# Substitutions in an antibody Fv designed against DNA primase

The target is DNA primase from Bacteroidales.

Target sequence: MGMTVIDLDIKNLPLEDFMKAMGFEPINRNNNLLTYESPYSANGNIVVDTDANGWYDKAQPEKMYGGIYDLAYEIIGSANKSELNLFIASEMKKVRDVKMYHVTANAPERKQELPQRKRGMRL

Starting Fv, with each chain numbered sequentially: VH: QVQLQQPGAELVKPGASVRLSCKASGYISDFVWIYWVRQRPGQGLQSIGGIYVRNGETNFNERFKTKATLTVDKSSSIAYLQLNSLTSEDSAVYYCTRALKVDPGFIFFYWGQGTLVTVSA VL: DIQMTQTTSSLSASLGDRVTISCRASQDISNELNWYQQKPDGTVKLLIYYASSLDSGVSSRFSGSGSGTDYSLTIKNLEQEDIATYFCQQSYSLPATFGGGTKLEIK

In silico complex, binder last:
């Protein structure tokens, strides 16, 4: 008996690529800091730090920030890791080759705690 | 937790139309599909179609293309299924579900409790 | 349309038993097969996606297997809460299609 695993290192996907996959382009660039229209809040903005591969909400940077899982959580409103993984993988198909394959291993259902904060994503 | 709220029951007359609602808890995300599935008494599940919240793109089971209309009101976080020209064969439980498109198909992660539609003279 | 067939419409078993529910697709669906549990009150829950992957929070007493056209859901150590109807559904093509369901009863 095996498990299906998404062949995609989701935690390390560039946030810029994820934003582009969802149809967003930067509205401002300052070196490694890219400002976008928010994918989860009307008239809001987020900033992506391409060096840290993290993001923060421009209006609430100390409360809403993190990595790709934290952003996906804000977008779809779900802490279900299966749904988050599949959402991210399905969007990323537009910019990366994404494969599903069967493995015969004990993969933990709970790999990463959600939501998570990147330590280096402070203003 | 994702929750989808549906009314428990609707009683309608043959030949009429009905509009079923599905309210998402909190806000309804732009990046999800709301899908509709029916279950006639003692029968299995039959997909009707779905709508992508972001742009209103629809996907229909051909059997329902003329029977059903799908809409979403993002400001109220409510998706709607309108059923036209109802007959007794349309008596069923109608579920809404939050679906993830995994190209070309769907996985149905969260389901409403269903609305029992009874078509009776 | 891809037809999904669950030839066993109803199944009776005892607490603690192991049961297997079968599902057959009318063509190869490349493991794009999902399983759902419908409780007697009508509540529906995803159990398994992609033939064998457990949804987050689903008991490890459930497992899925199969490939090509033939798929199975196995429930180990049956509990009272497992009284439900189980449906398979394919994600391989449109429209989404479901099996006819297998009703599980505990004697």
């Amino acid at each position: 008996m095996g498990m299906t695993v998404i062949d995609l290192d989701i935690k390390n996907l560039p946030l810029e690529d994820f934003m582009k996959a969802m149809g967003f382009e930067p509205i401002n660039r300052n070196n490694n800091l890219l400002t976008y229209e928010s994918p989860y809040s009307a008239n809001g903005n987020i900033v992506v730090d391409t060096d840290a591969n993290g993001w923060y909400d421009k209006a609430q940077p100390e409360k809403m920030y993190g990595g790709i899982y934290d952003l996906a959580y804000e977008i779809i409103g779900s802490a279900n890791k299966s749904e988050l993984n599949l959402f991210i993988a399905s969007e990323m198909k537009k910019v990366r080759d994404v494969k599903m394959y069967h493995v015969t291993a004990n993969a933990p259902e709970r790999k990463q705690e959600l939501p998570q904060r990147k330590r280096g994503m402070r203003l | 937790q994702v929750q989808l709220q549906q009314p428990g029951a609707e009683l309608v007359k043959p030949g009429a139309s009905v509009r079923l609602s599905c309210k998402a808890s909190g806000y309804i995300s732009d990046f999800v599909w709301i899908y509709w599935v029916r279950q006639r008494p003692g029968q299995g599940l039959q997909s009707i179609g779905g709508i992508y919240v972001r742009n209103g793109e629809t996907n229909f089971n051909e059997r329902f293309k003329t029977k059903a209309t799908l809409t979403v009101d993002k400001s109220s976080s409510i998706a709607y299924l309108q059923l036209n020209s109802l007959t007794s064969e349309d008596s069923a439980v109608y579920y809404c579900t939050r679906a993830l498109k995994v190209d070309p198909g769907f996985i149905f992660f969260y389901w409403g409790q269903g609305t029992l539609v009874t078509v009776s003279a | 349309d891809i037809q999904m067939t669950q030839t066993t419409s109803s199944l009776s078993a005892s607490l603690g038993d192991r049961v297997t529910i079968s599902c057959r697709a009318s063509q190869d669906i490349s493991n794009e097969l999902n399983w759902y549990q419908q409780k007697p009150d009508g509540t529906v829950k995803l159990l398994i996606y992609y033939a064998s992957s457990l949804d987050s929070g689903v008991s490890s007493r459930f497992s899925g297997s199969g490939s090509g056209t033939d798929y199975s859901l196995t429930i180990k150590n049956l509990e009272q809460e497992d009284i439900a109807t189980y449906f398979c559904q394919q994600s391989y093509s449109l429209p989404a299609t479901f099996g006819g369901g297998t009703k599980l009863e505990i004697k």

Every structure and outcome here is a computed prediction, and none has been tested by experiment.

Step 1. Heavy-chain D103L replaces a CDR-H3 aspartate that only grazes target K93. The predicted verdict is roughly neutral for binding, so the starting design remains the current lead. The leucine rests against K93 and the pose shifts. Lysine's hydrocarbon stem can suit a nonpolar partner, but giving up a complementary charge may offset that gain.

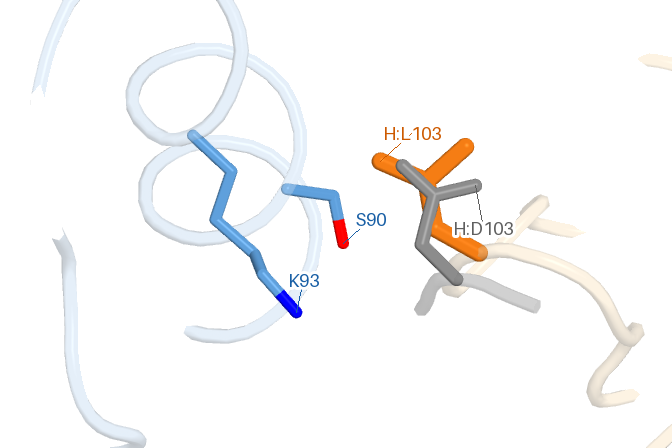
Heavy-chain D103L is shown with target S90 and K93, with the old side chain gray, the new one orange and target residues blue. Each close-up shows one of several predicted models, with close polar atoms joined by dashes; some don't hold up in repeat predictions, and the text doesn't count them.

Step 2. Heavy-chain S29D changes a CDR-H1 serine that hydrogen-bonds to the backbone of target I75 and lies against I76. This variant is predicted to bind far worse and is dropped. No reliable pose emerges, but a plausible cause is that aspartate, larger and charged, cannot donate a hydrogen bond as serine does.

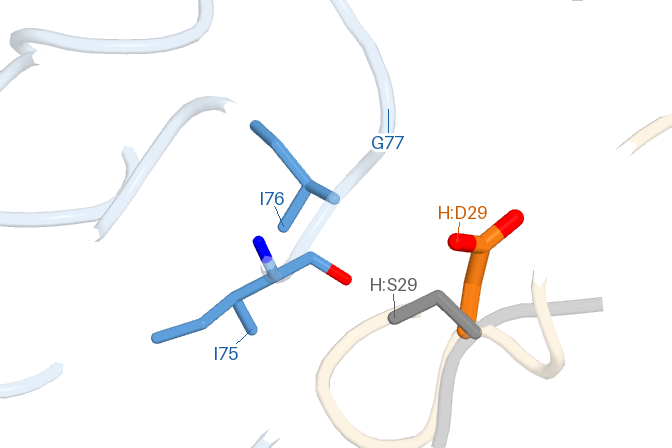
Heavy-chain S29D is shown with target I75, I76 and G77.

Step 3. Heavy-chain D30R in CDR-H1 comes with light-chain D55F and S56D in CDR-L2. D30 has no lasting contact, D55 hydrogen-bonds to target N80 and S82, and the S56 backbone bonds to target S82. The predicted binding outlook is positive, and the variant becomes the current lead. In a shifted pose, R30 hydrogen-bonds to the backbone of target S38 and P39, and F55 lies against target N80 and S82. D56 bonds through its own backbone to target N80 and S82, touches N80 and K81, and hydrogen-bonds to the K81 backbone. Elsewhere, light-chain Y50 meets target Y101, while heavy-chain F109 leaves target S82. The new hydrogen bonds may help, but this step cannot divide the credit.

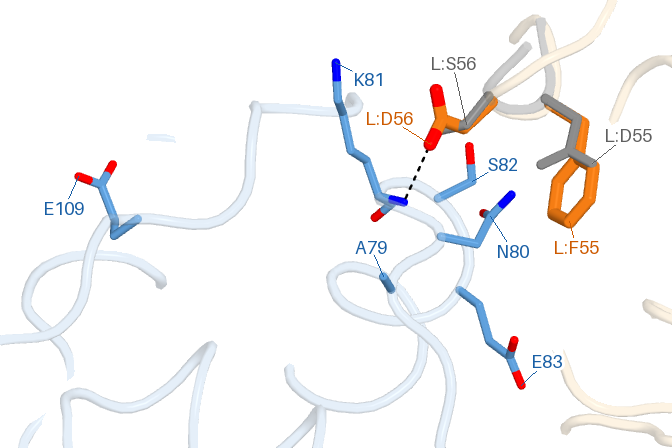
Light-chain S56D and D55F are shown with target N80, K81, S82 and E83.

Step 4. Heavy-chain L100A shortens a CDR-H3 leucine nestled against target L86, F87 and S90. The change is predicted to destabilize binding and is not kept. Alanine holds none of these contacts. Light-chain Y49 gains a hydrogen bond to target S82 and light-chain Y50 reaches target H102, but these apparently cannot repay the lost hydrophobic packing.

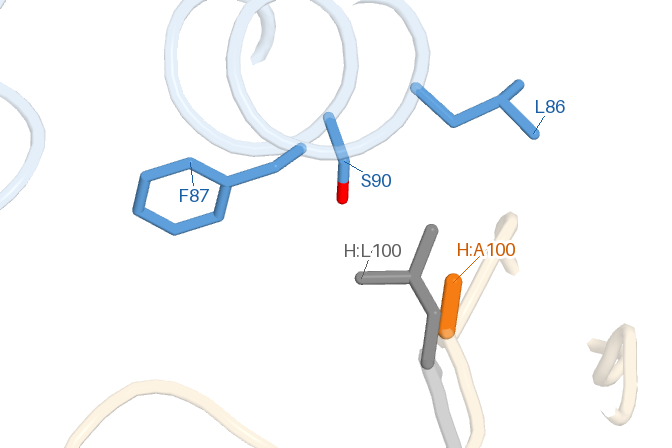
Heavy-chain L100A is shown with target L86, F87 and S90.

Step 5. Heavy-chain L100I exchanges the same leucine for its isomer. The variant is expected to bind worse, so leucine stays. Isoleucine still touches target L86 and F87 but misses S90. Taken with alanine, this suggests that the target helix needs both bulk and the reach of a side chain that branches farther from the backbone.

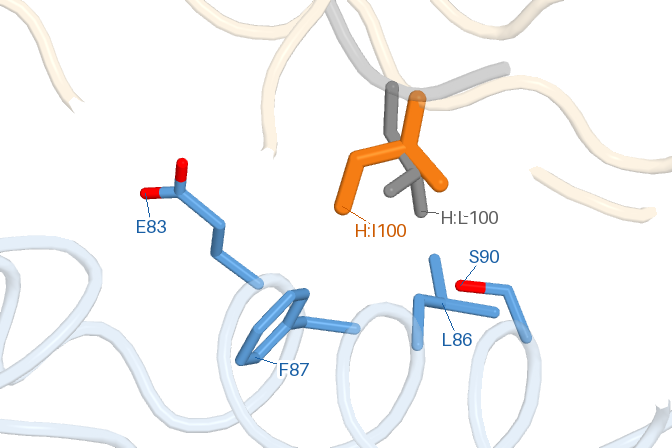
Heavy-chain L100I is shown with target E83, L86, F87 and S90.

Step 6. Light-chain Y50S removes a CDR-L2 ring that touches target L86, M100 and Y101. The computed binding outlook is about neutral, and the current lead stands. Serine makes no persistent contact, while light-chain Y92 picks up target M1. Either the ring contributes little or the new contact compensates.

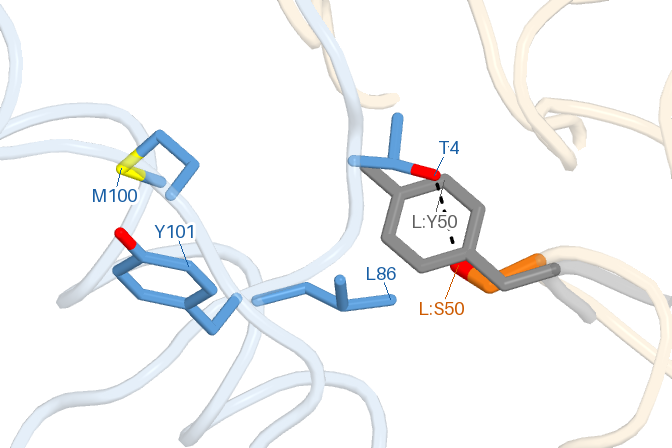
Light-chain Y50S is shown with target T4, L86, M100 and Y101.

Step 7. Heavy-chain K101E and Y110T, both in CDR-H3, accompany light-chain F55W. K101 brushes target S90, Y110 touches and hydrogen-bonds to target E83, and F55 covers target N80 and S82. The predicted verdict is destabilizing for binding, and none is retained. The pose moves, the E101 backbone bonds to target S90, and W55 extends its contacts to target E83 and L86. However, T110 has no stable partner and heavy-chain F109 loses target L86. The losses may outweigh the gains, though no single substitution can be blamed.

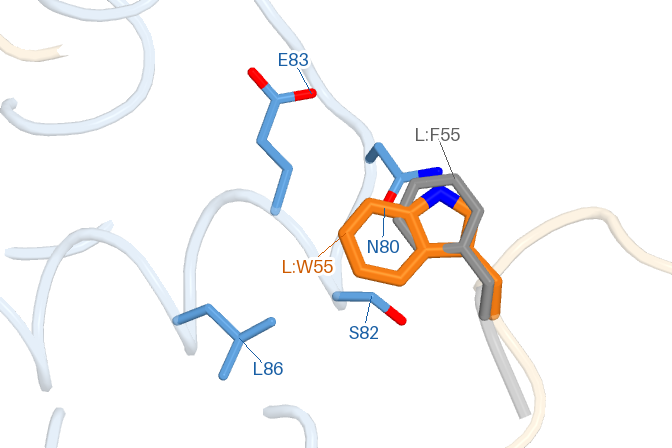
Light-chain F55W is shown with target N80, S82, E83 and L86.

Step 8. Heavy-chain S29T and R98A are combined with light-chain Y49E. S29 engages target I75 and I76, while R98 in CDR-H3 bonds to the target I76 backbone and forms a salt bridge with E83. Y49, in the framework, rests on target S82 and L86. This variant is predicted to bind far worse and is discarded. Without a trustworthy pose, the cause is uncertain. Removing a positive charge and adding a negative one near target E83 could be costly, as could crowding from threonine's methyl group.

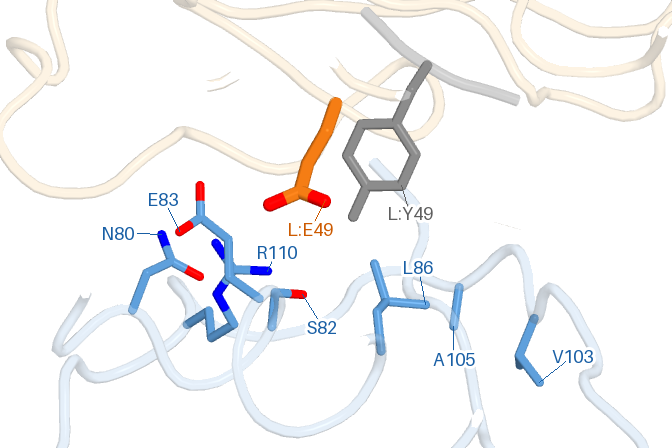
Light-chain Y49E is shown with target N80, S82, E83 and L86.

Step 9. Heavy-chain F109Y adds a hydroxyl to a CDR-H3 ring that sits against target E83 and L86. The modelled binding outlook is negative, so phenylalanine stays. Tyrosine keeps the E83 contact but loses L86, perhaps because accommodating the polar hydroxyl draws the ring away from the leucine.

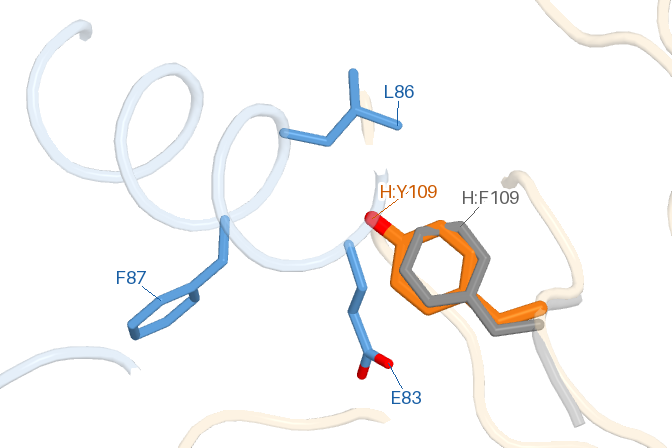
Heavy-chain F109Y is shown with target E83, L86 and F87.

Step 10. Light-chain D56G removes a side chain that touches target N80 and K81 and hydrogen-bonds to the K81 backbone. The change is computed to destabilize binding and is set aside. Glycine retains only the bonds from its own backbone to target N80 and S82. Target K81 begins a helix, where exposed backbone NH groups favor a negative charge, so aspartate may act as a cap.

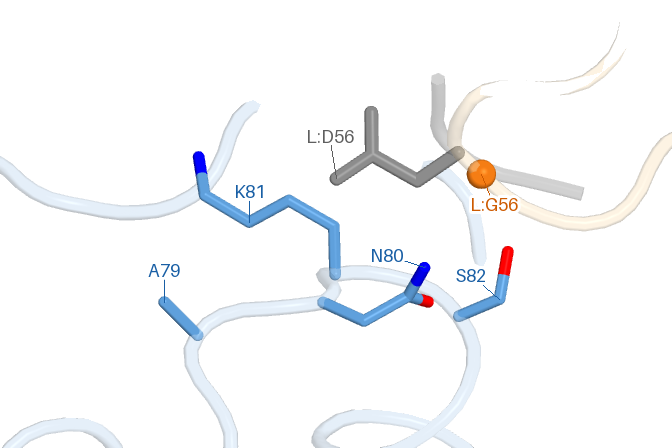
Light-chain D56G is shown with target A79, N80, K81 and S82.

Step 11. Heavy-chain Y110T, now alone, replaces the tyrosine that lies against and hydrogen-bonds to target E83. The variant is predicted to bind about as well, and the current lead is unchanged. Threonine scarcely reaches E83, but light-chain F55 now contacts that residue and heavy-chain Q1 bonds to target S78, which may compensate. The decline in step 7 therefore probably involves the other substitutions or the combination.

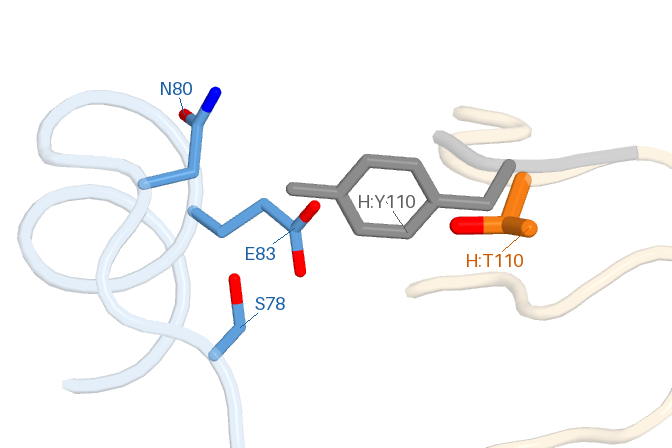
Heavy-chain Y110T is shown with target S78, N80 and E83.

Step 12. Light-chain D56S restores the original serine in place of the aspartate engaging target N80 and K81. The predicted binding outlook is negative, and aspartate remains. Like glycine, serine keeps only its backbone bonds to target N80 and S82. This supports a role for the carboxylate and suggests that S56D contributes to the gain in step 3. Light-chain Y50 also loses target Y101.

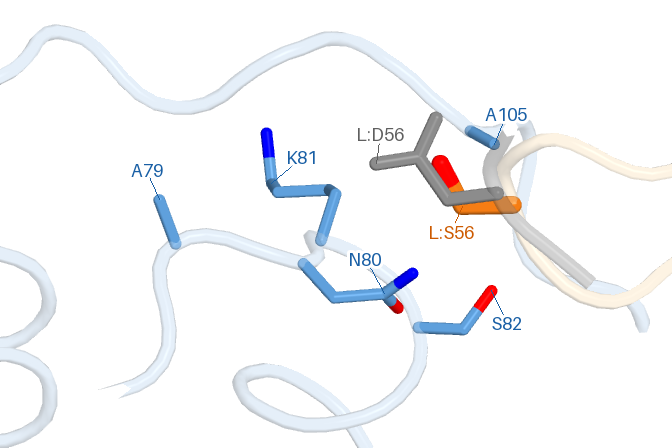
Light-chain D56S is shown with target A79, N80, K81 and S82.

Step 13. Heavy-chain V32I enlarges a CDR-H1 valine with no consistent target contact. The predicted verdict is stabilizing for binding, making this the current lead. Isoleucine has no consistent contact either, so the contacts do not explain the gain. It might help support the loop that carries heavy-chain S29, R30 and F31.

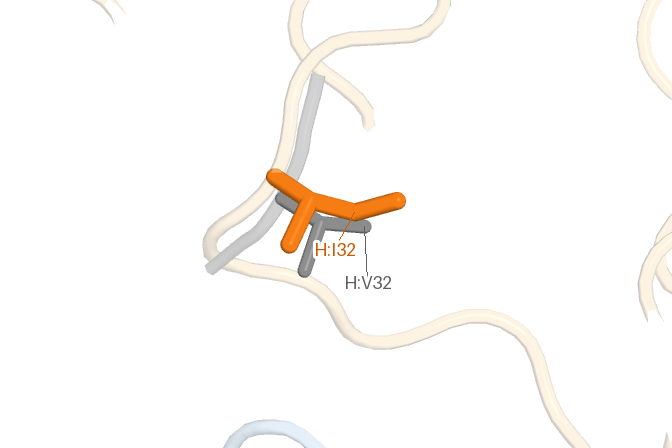
Heavy-chain V32I is shown, with no target residue near enough to draw.

Step 14. Heavy-chain R30F replaces the arginine that, in the current lead, hydrogen-bonds to the backbone of target P39. This variant is expected to bind far worse, so arginine stays. Phenylalanine finds no lasting partner, and light-chain Y50 loses target M100. The site appears to favor a long hydrogen-bond donor, which neither phenylalanine nor the original aspartate supplies.

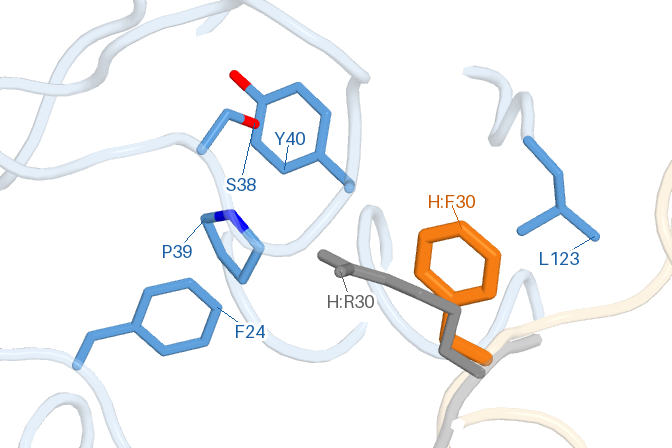
Heavy-chain R30F is shown with target F24, S38, P39 and Y40.

Step 15. Heavy-chain P104D changes a CDR-H3 proline that has no regular contact with the target. The computed binding outlook is positive, and the substitution joins the current lead. The aspartate gains no such contact itself, but heavy-chain V102 now meets target K93, and heavy-chain D103 forms a salt bridge with that lysine. Releasing proline's backbone constraint may let these neighbors settle into place, and the added negative charge may also help.

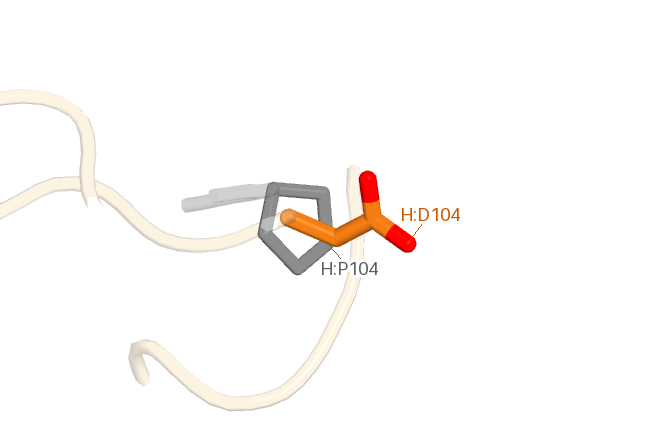
Heavy-chain P104D is shown, with no target residue within drawing range.

Step 16. Light-chain S30N alters a CDR-L1 serine with no sustained target contact. The change is predicted to be about neutral for binding and is not carried forward. Asparagine also stays clear of the target, which probably explains why the exchange matters little.

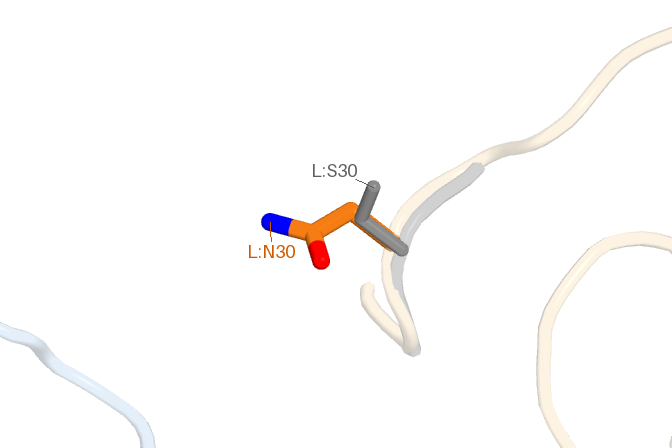
Light-chain S30N is shown with the old binder laid onto the new pose and no target residue close enough to draw.

Step 17. Light-chain Y50R replaces the CDR-L2 tyrosine, which now rests against target T4. The variant is predicted to bind worse and is dropped. Arginine only skims target V5 and L86. Meanwhile, heavy-chain L100 loses target S90, heavy-chain V102 loses target K93, and heavy-chain Y110 loses its hydrogen bond to target E83. Since serine is tolerated here in an earlier lead, arginine's charge or length seems a likelier cause than the missing ring.

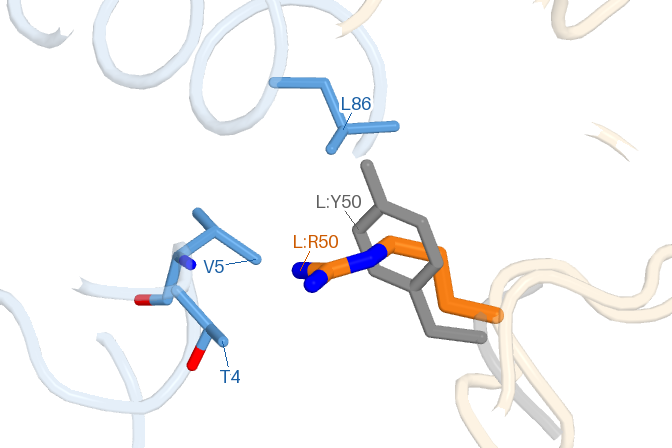
Light-chain Y50R is shown with target T4, V5 and L86.

The best design overall comes from step 15 and carries heavy-chain D30R, V32I and P104D with light-chain D55F and S56D. It is predicted to bind far better than the start, with a confidently modelled interface.

Final Fv: VH: QVQLQQPGAELVKPGASVRLSCKASGYISRFIWIYWVRQRPGQGLQSIGGIYVRNGETNFNERFKTKATLTVDKSSSIAYLQLNSLTSEDSAVYYCTRALKVDDGFIFFYWGQGTLVTVSA VL: DIQMTQTTSSLSASLGDRVTISCRASQDISNELNWYQQKPDGTVKLLIYYASSLFDGVSSRFSGSGSGTDYSLTIKNLEQEDIATYFCQQSYSLPATFGGGTKLEIK

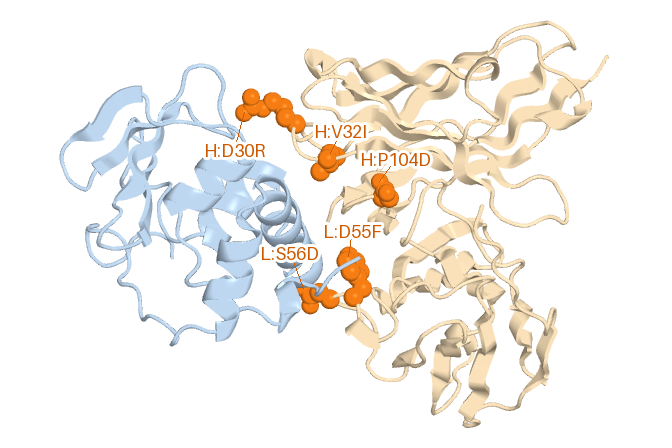
The final complex is shown with the target pale blue, the binder pale orange and the side chains that differ from the start as orange spheres.

The predictions favor a binder that combines hydrogen bonds to the target's backbone with closely fitted nonpolar packing. The backbone partners include small heavy-chain S29 at target I75, long heavy-chain R30 at target P39, and acidic light-chain D56 at target K81. For packing around target L86, they prefer leucine at heavy-chain 100 and phenylalanine at heavy-chain 109. Heavy-chain I32 and D104 seem to help indirectly, the latter by bringing its neighbors onto target K93.

Other modelled contacts are never tested singly. Heavy-chain F31 covers a hydrophobic patch of target M22, F24, P39, I75 and F87, heavy-chain R98 pairs with target E83, and the rings of light-chain Y49 and F55 lie against target S82.

Light-chain 50 and heavy-chain 110 appear to tolerate smaller polar residues. The predictions argue against aspartate at heavy-chain 29, phenylalanine at heavy-chain 30, alanine or isoleucine at heavy-chain 100, an added hydroxyl at heavy-chain 109, arginine at light-chain 50, and losing the carboxylate at light-chain 56.